# A helical minibinder against a Vibrio SgrR family regulator

A phenylalanine sits near the start of one of the target's helices, offering its aromatic ring to an approaching binder. Around it, the site mixes aliphatic side chains with polar and charged ones. The target is an SgrR family transcriptional regulator from Vibrio, possibly just one domain of it, and the binder is a 75-residue helical miniprotein.

Target sequence: MNEANVRRLQHLLNKYHLYQTYSVVIDELEDVLATSRRNTSTIMKSLSDLDWIEWLPAVGRSKSSQLTVKRSLQDVILQVSRTELAQGRFTLITKLLETYGHTTVKALALATEQQNQWNEKITNCL

Starting binder: NKKKIIRNMKRLIKKALKKAEENGGENEEEIIREAIEELIEIAKEQGNPDLVSFLKYVAKSPELQKFFVPLLSFL

The two are predicted to dock like this:
């Protein structure tokens, strides 16, 4: 579920800097995600499938995986919100805004305004 | 009827932004809030309680309004 995955990405970003590659053991990821090893692997695969992270799991004798977080919390909340709004769904957007506090909302508002130039589009499109 | 409500949101928000621009940028927050209140009434008439809850939440602060207004440009 995208709501749970946003929370899981937040936990990763609390420990790992965006765009930096880390060598991490699965036990560390279990602690960060506060869950079992099996569920940890499932979560990491899901986040990788969403292209929110790059995760190369450990193979063979190696116990270390390679982790890069590719999206900020701001980016994924904006992405999910655009998708939900296009489908006429509002409940998840409201929950994400409530859950992630006004500091995150303030950063989202600034980034959205800079990227989107909505005022100029509205003025010119009627 | 998803397309109609999104179209109404775009129209009313654009009208509010134009009105704020004509007022020299003064009262922009209030003008946008008034447009959101009108959208709330439209959402109530259409029986869309999830939209009513979302719009009421957005109306609480200018920061949430600044998130919402540009988001409409993707629709």

All structures and binding outcomes here are predictions, with no affinity measurements behind them.

That phenylalanine is target F90, which initially meets binder M9 from helix 1 and binder L51 and F54 from helix 3. The binder's helix 4 runs along a neighbouring surface that includes target R82, L85, L108 and T112. In each round, a script makes substitutions in the binder and compares the result with the reference, the best design so far.

## The binder's C-terminal end and the F90 patch

Round 1 tries S73P, which is predicted to be damaging. Binder S73 lies in helix 4 against target W118, and with proline there the complex can no longer be placed reliably. Proline lacks a backbone NH, so it may disturb the end of the helix.

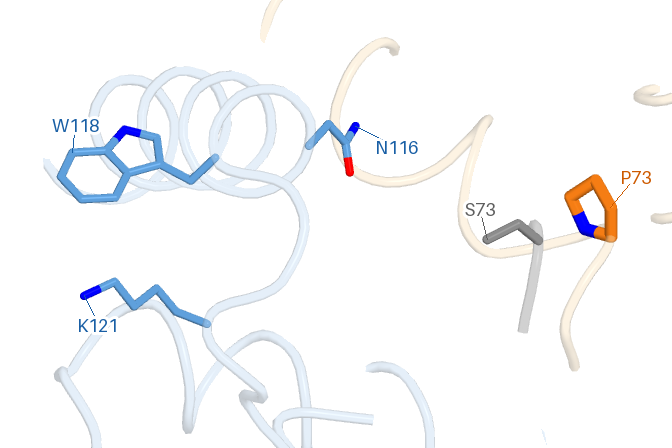
S73P near target N116, W118 and K121, with the old side chain gray, the new one orange and target residues blue. Throughout, dashed lines are the polar contacts of just the one model drawn; a bond that most other predictions lack is treated as absent in the text.

With I13L+E21A+L51W in round 2, predicted affinity falls and the binding arrangement becomes uncertain. Beforehand, binder I13 has no consistent partner, E21 grazes target T123, and L51 rests against target F90. Tryptophan may be too bulky beside that ring, but the three substitutions cannot be judged separately.

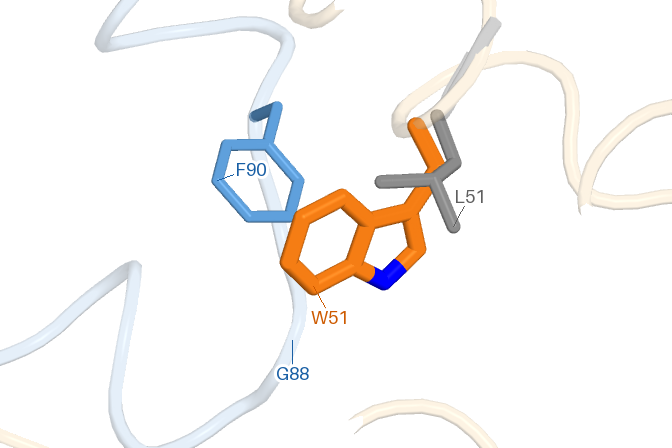
L51W beside target G88 and F90.

Round 3, K14H+E21A+L71T, is predicted to be neutral. In binder helix 1, position 14 loses target L126 and position 21 loses its faint touch on T123. In helix 4, the smaller threonine keeps target L85 but gives up S81 and R82. The binder shifts, making new contacts with target A109 and R82 that may offset its losses. The starting design remains the reference.

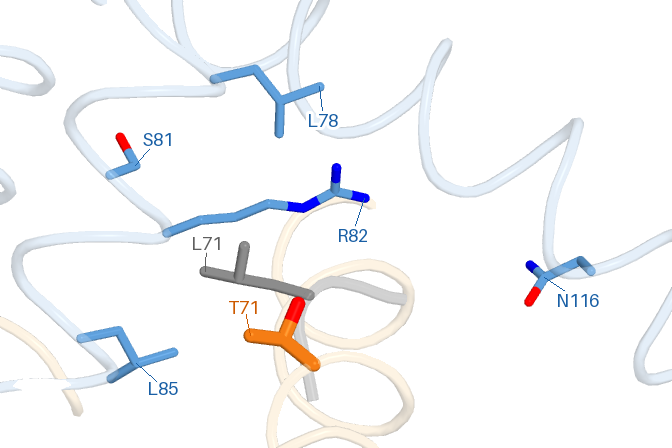
L71T with target L78, S81, R82, L85 and N116.

In round 4, L75I makes the modelled interaction stronger and is carried forward. Both side chains sit at the binder's tip against target L85 and A86, and binder Y57 actually loses target T94. The branched shape of isoleucine may fit this nonpolar spot better, though the contacts alone do not explain the gain.

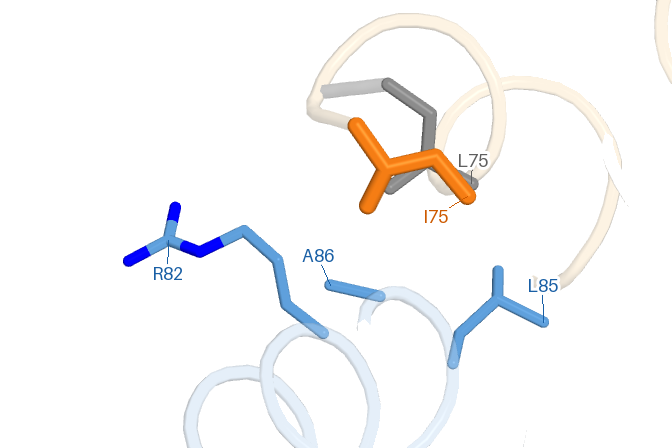
L75I next to target R82, L85 and A86.

M9Q, in round 5, is predicted to be severely deleterious. The methionine in binder helix 1 lies against target F90, whereas the glutamine variant has no dependable binding geometry. The side chains are similar in length, so polarity is the likely problem: an amide is costly to bury against an aromatic ring without hydrogen-bond partners.

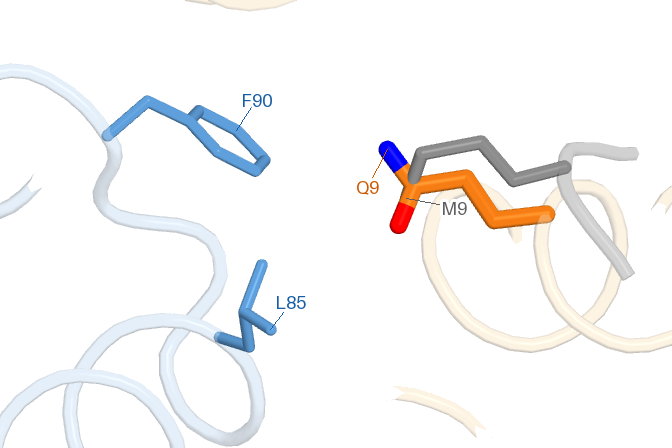
M9Q facing target L85 and F90.

## Helix 4 and its neighbours on helix 3

Round 6 introduces F67L, and the modelled interaction gets weaker. The phenylalanine in binder helix 4 reaches target L78, S81, L97 and L108, while leucine retains only L108. The binder also moves, and its I75 loses target A86. With these neighbours, the smaller side chain apparently leaves the pocket underfilled.

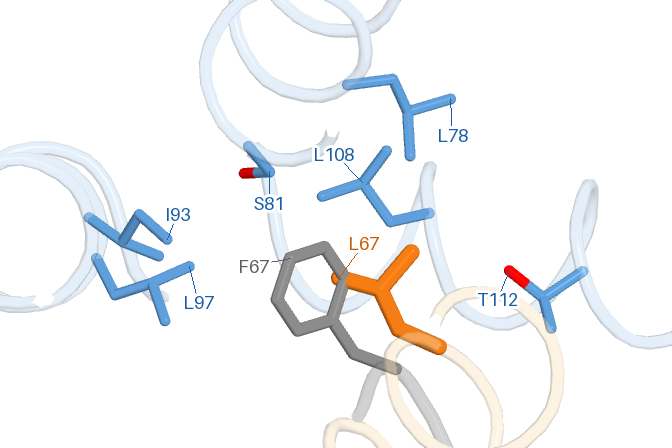
F67L among target L78, S81, I93, L97, L108 and T112.

Predicted affinity also falls with L72V in round 7. Either residue only brushes target L85. Elsewhere, binder M9 gains L85 and binder Y57 loses a hydrogen bond to the backbone of target L97. The local contacts offer little explanation, although valine's lower helix propensity could matter.

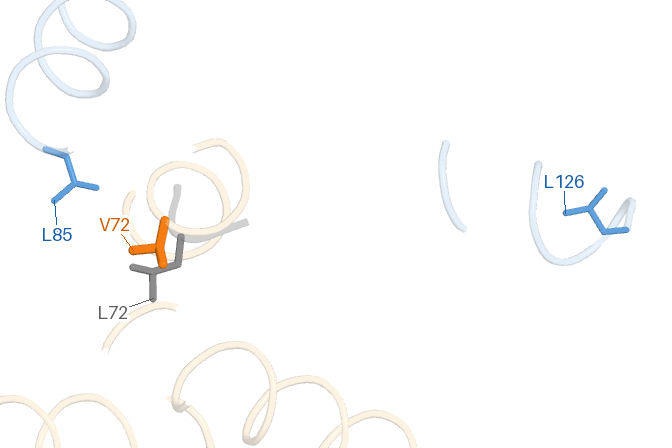
L72V near target L85 and L126.

In round 8, L51H+P70N is predicted to be tolerated, leaving the reference unchanged. Histidine keeps the contact from binder helix 3 to target F90, and asparagine keeps the one from helix 4 to target T112. Binder D50 loses its hydrogen bond to target T91, while new contacts form with target L85 and A109. Opposing effects could be cancelling out.

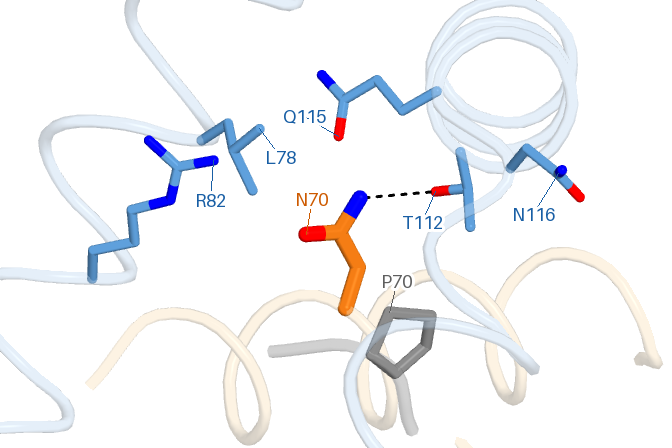
P70N with target L78, R82, T112, Q115 and N116.

Round 9 combines S53R+P70N, a pair predicted to be advantageous, and both substitutions enter the reference. On binder helix 3, serine scarcely reaches target T94, but the longer arginine lies against it. Binder N70 again meets target T112, and binder E63 gains target A109. Arginine's reach is a plausible contributor, though this round does not isolate it.

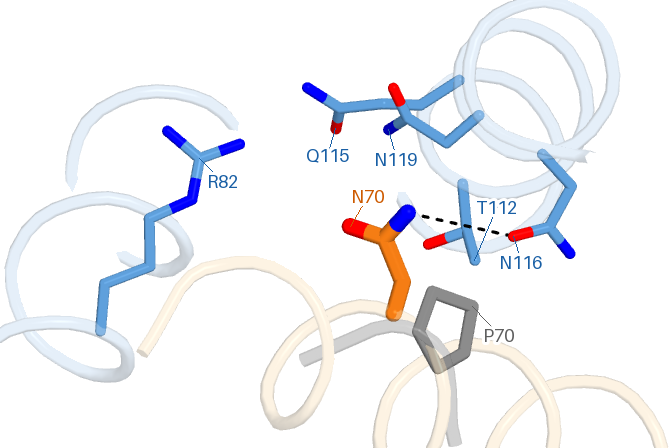
P70N with target R82, T112, Q115, N116 and N119.

## Helix 1 and the flanks of helix 4

K2N leaves predicted affinity essentially unchanged in round 10 and is not kept. Near the binder's N-terminus, lysine hydrogen-bonds to target Q87. Asparagine bonds to that residue's backbone and also touches target G88, while binder I6 and I13 gain target L85 and L126. A positive charge seems unnecessary here.

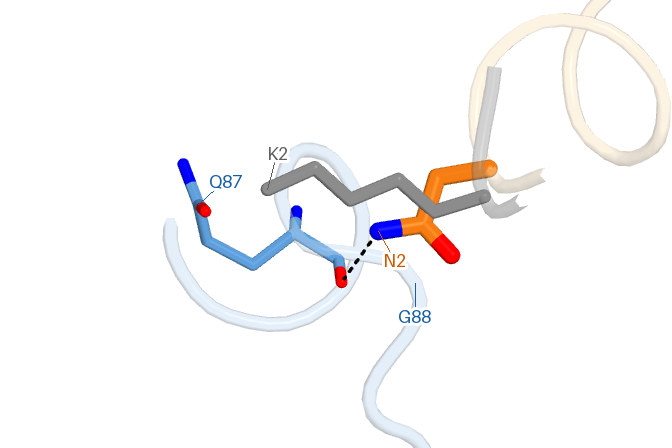
K2N beside target Q87 and G88.

Round 11 brings L64N+S73L, which is predicted to be neutral, so the reference stands. Binder position 64 goes from resting on target L97 to skimming L97 and V105, and position 73 loses target I122. The Y57 hydrogen bond and contacts with target L126 and A109 also go, while binder I6 gains target L85. These losses appear affordable, which also cautions against blaming round 7 on that hydrogen bond alone.

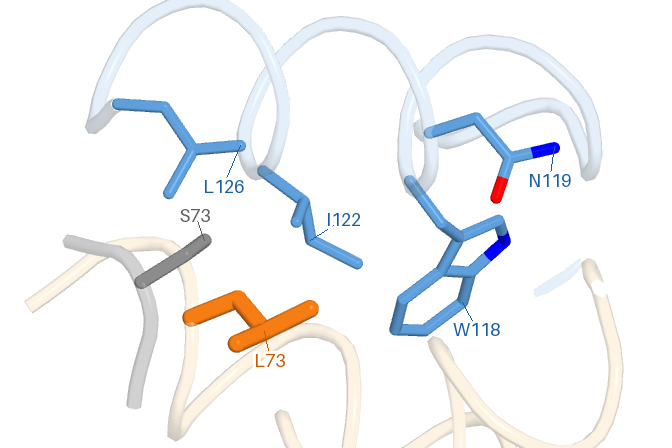
S73L near target W118, N119, I122 and L126.

In round 12, L64S+F67L+F74M is predicted to be beneficial and becomes the reference. All three lie in binder helix 4. Serine gives up target L97 and only grazes V105. L67 keeps target L97 and L108, trading L78 for A109. The flexible methionine keeps target R82 and extends to T112 and Q115. Elsewhere, new contacts form with target H102 and V105, while binder L71 loses R82 and L85. Since F67L alone lowers predicted affinity in round 6, its effect probably depends on its neighbours, and the credit belongs to the set.

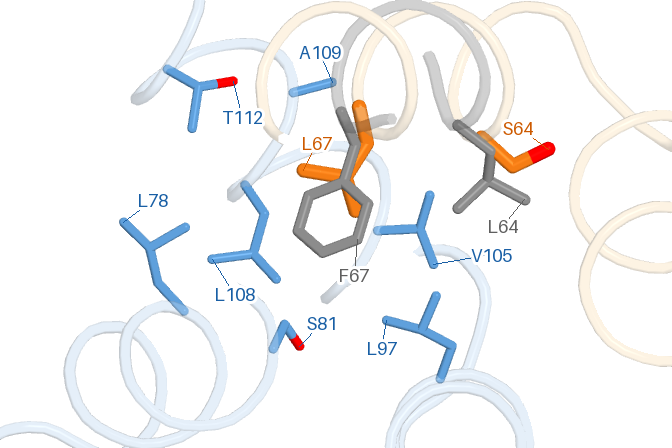
F67L and L64S with target L78, S81, L97, V105, L108, A109 and T112.

## Helices 3 and 4 across the target's central helices

The modelled interaction weakens with F54V in round 13. The ring on binder helix 3 spans target F90 and I93, but valine reaches only F90. Binder L67 also loses target L97, and binder K2 loses target Q87. Valine seems too short to cover this hydrophobic patch.

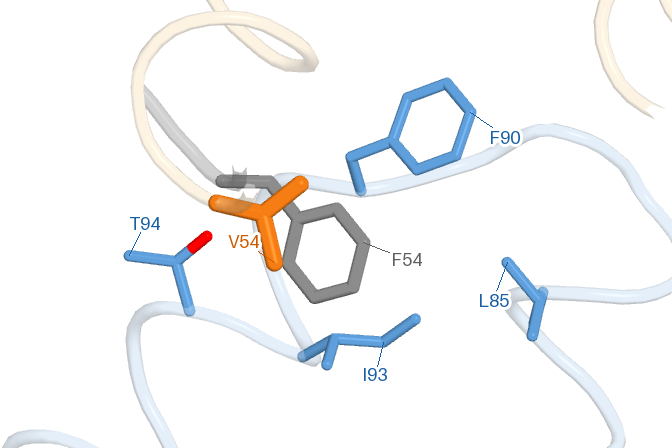
F54V facing target L85, F90, I93 and T94.

Round 14 restores the original proline with N70P, and predicted affinity falls sharply. In the reference, binder N70 hydrogen-bonds to target T112 and the backbone of A109. Proline still touches T112 but forms neither bond, and contacts with target H102 and V105 disappear. This single substitution shows the predicted value of asparagine in this background, probably through those bonds. Round 8 suggests its benefit can be masked or depends on context.

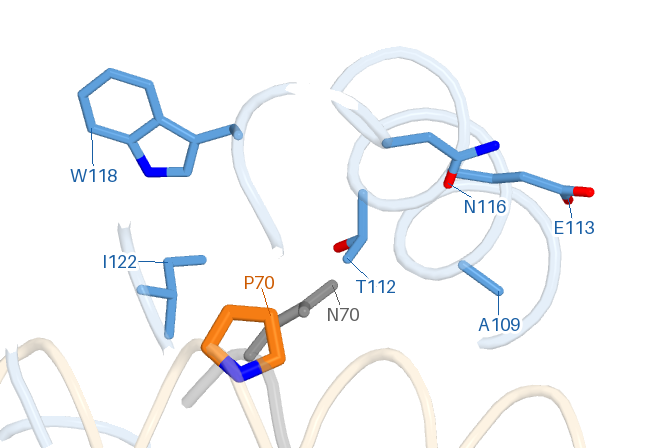
N70P with target A109, T112, E113, N116, W118 and I122.

E63S, in round 15, is predicted to be tolerated but is not adopted. Glutamate on binder helix 4 touches target H102 and K106, while serine keeps only K106, and binder L71 regains target R82. The negative charge appears to add little despite the nearby lysine.

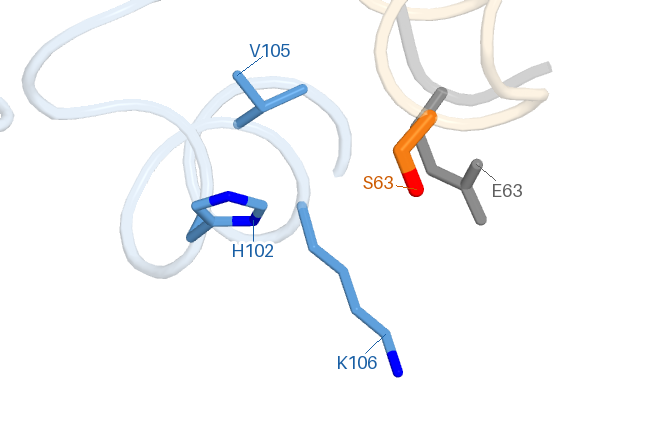
E63S beside target H102, V105 and K106.

Round 16, F54V+Y57N, is predicted to be highly damaging, and no well-defined complex emerges. In the reference, binder F54 covers target F90 and I93, while binder Y57 lies across target L97, E98 and V105 and hydrogen-bonds to the L97 backbone. The drop exceeds that of F54V alone, suggesting that tyrosine matters too, at least once F54 is gone.

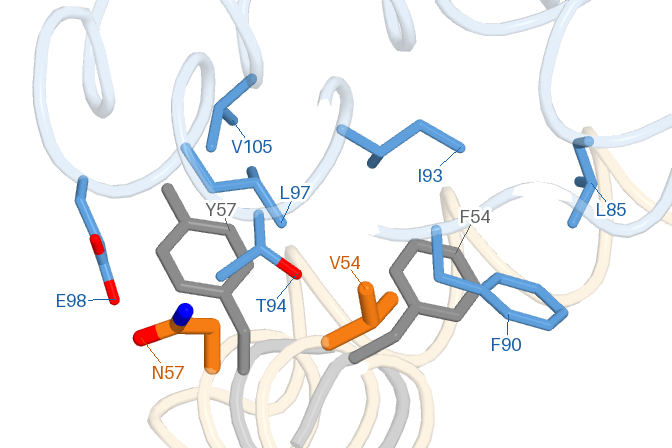
F54V and Y57N with target L85, F90, I93, T94, L97, E98 and V105.

## The whole interface

The best design comes from round 12 and carries S53R+L64S+F67L+P70N+F74M+L75I. Its modelled interaction is far stronger than the starting design's, and its interface is predicted with confidence.

Final binder: NKKKIIRNMKRLIKKALKKAEENGGENEEEIIREAIEELIEIAKEQGNPDLVRFLKYVAKSPESQKLFVNLLSMI

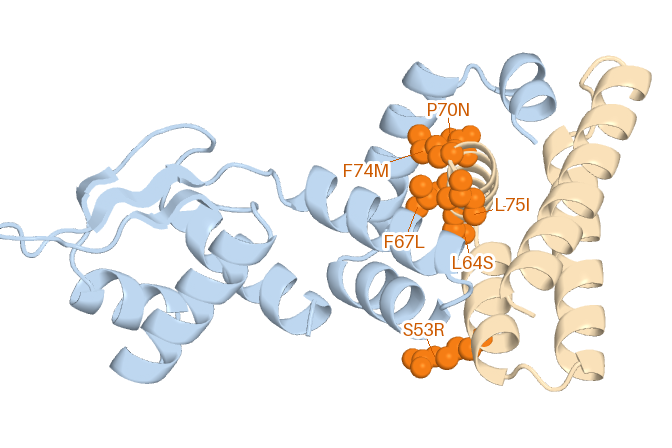
The final complex, with the target pale blue, the binder pale orange and side chains that differ from the start as orange spheres.

The predictions favor hydrophobic cover over target F90, I93 and L97, with methionine at binder position 9 and aromatic rings at 54 and 57. Along helix 4, they favor asparagine at 70 to hydrogen-bond with target A109 and T112, followed by isoleucine at 75 against target L85 and A86. Position 67 suits a hydrophobic side chain facing target L108, with leucine favored only in the design that also has S64 and M74. Arginine at binder position 53 forms a salt bridge with target E98 in the final model, though its contribution is never isolated.

Binder positions 2 and 63 appear to accept smaller, uncharged polar residues. The predictions argue against a polar amide at 9, shrinking the aromatic side chains on helix 3, valine at 72, and proline at 70 or 73.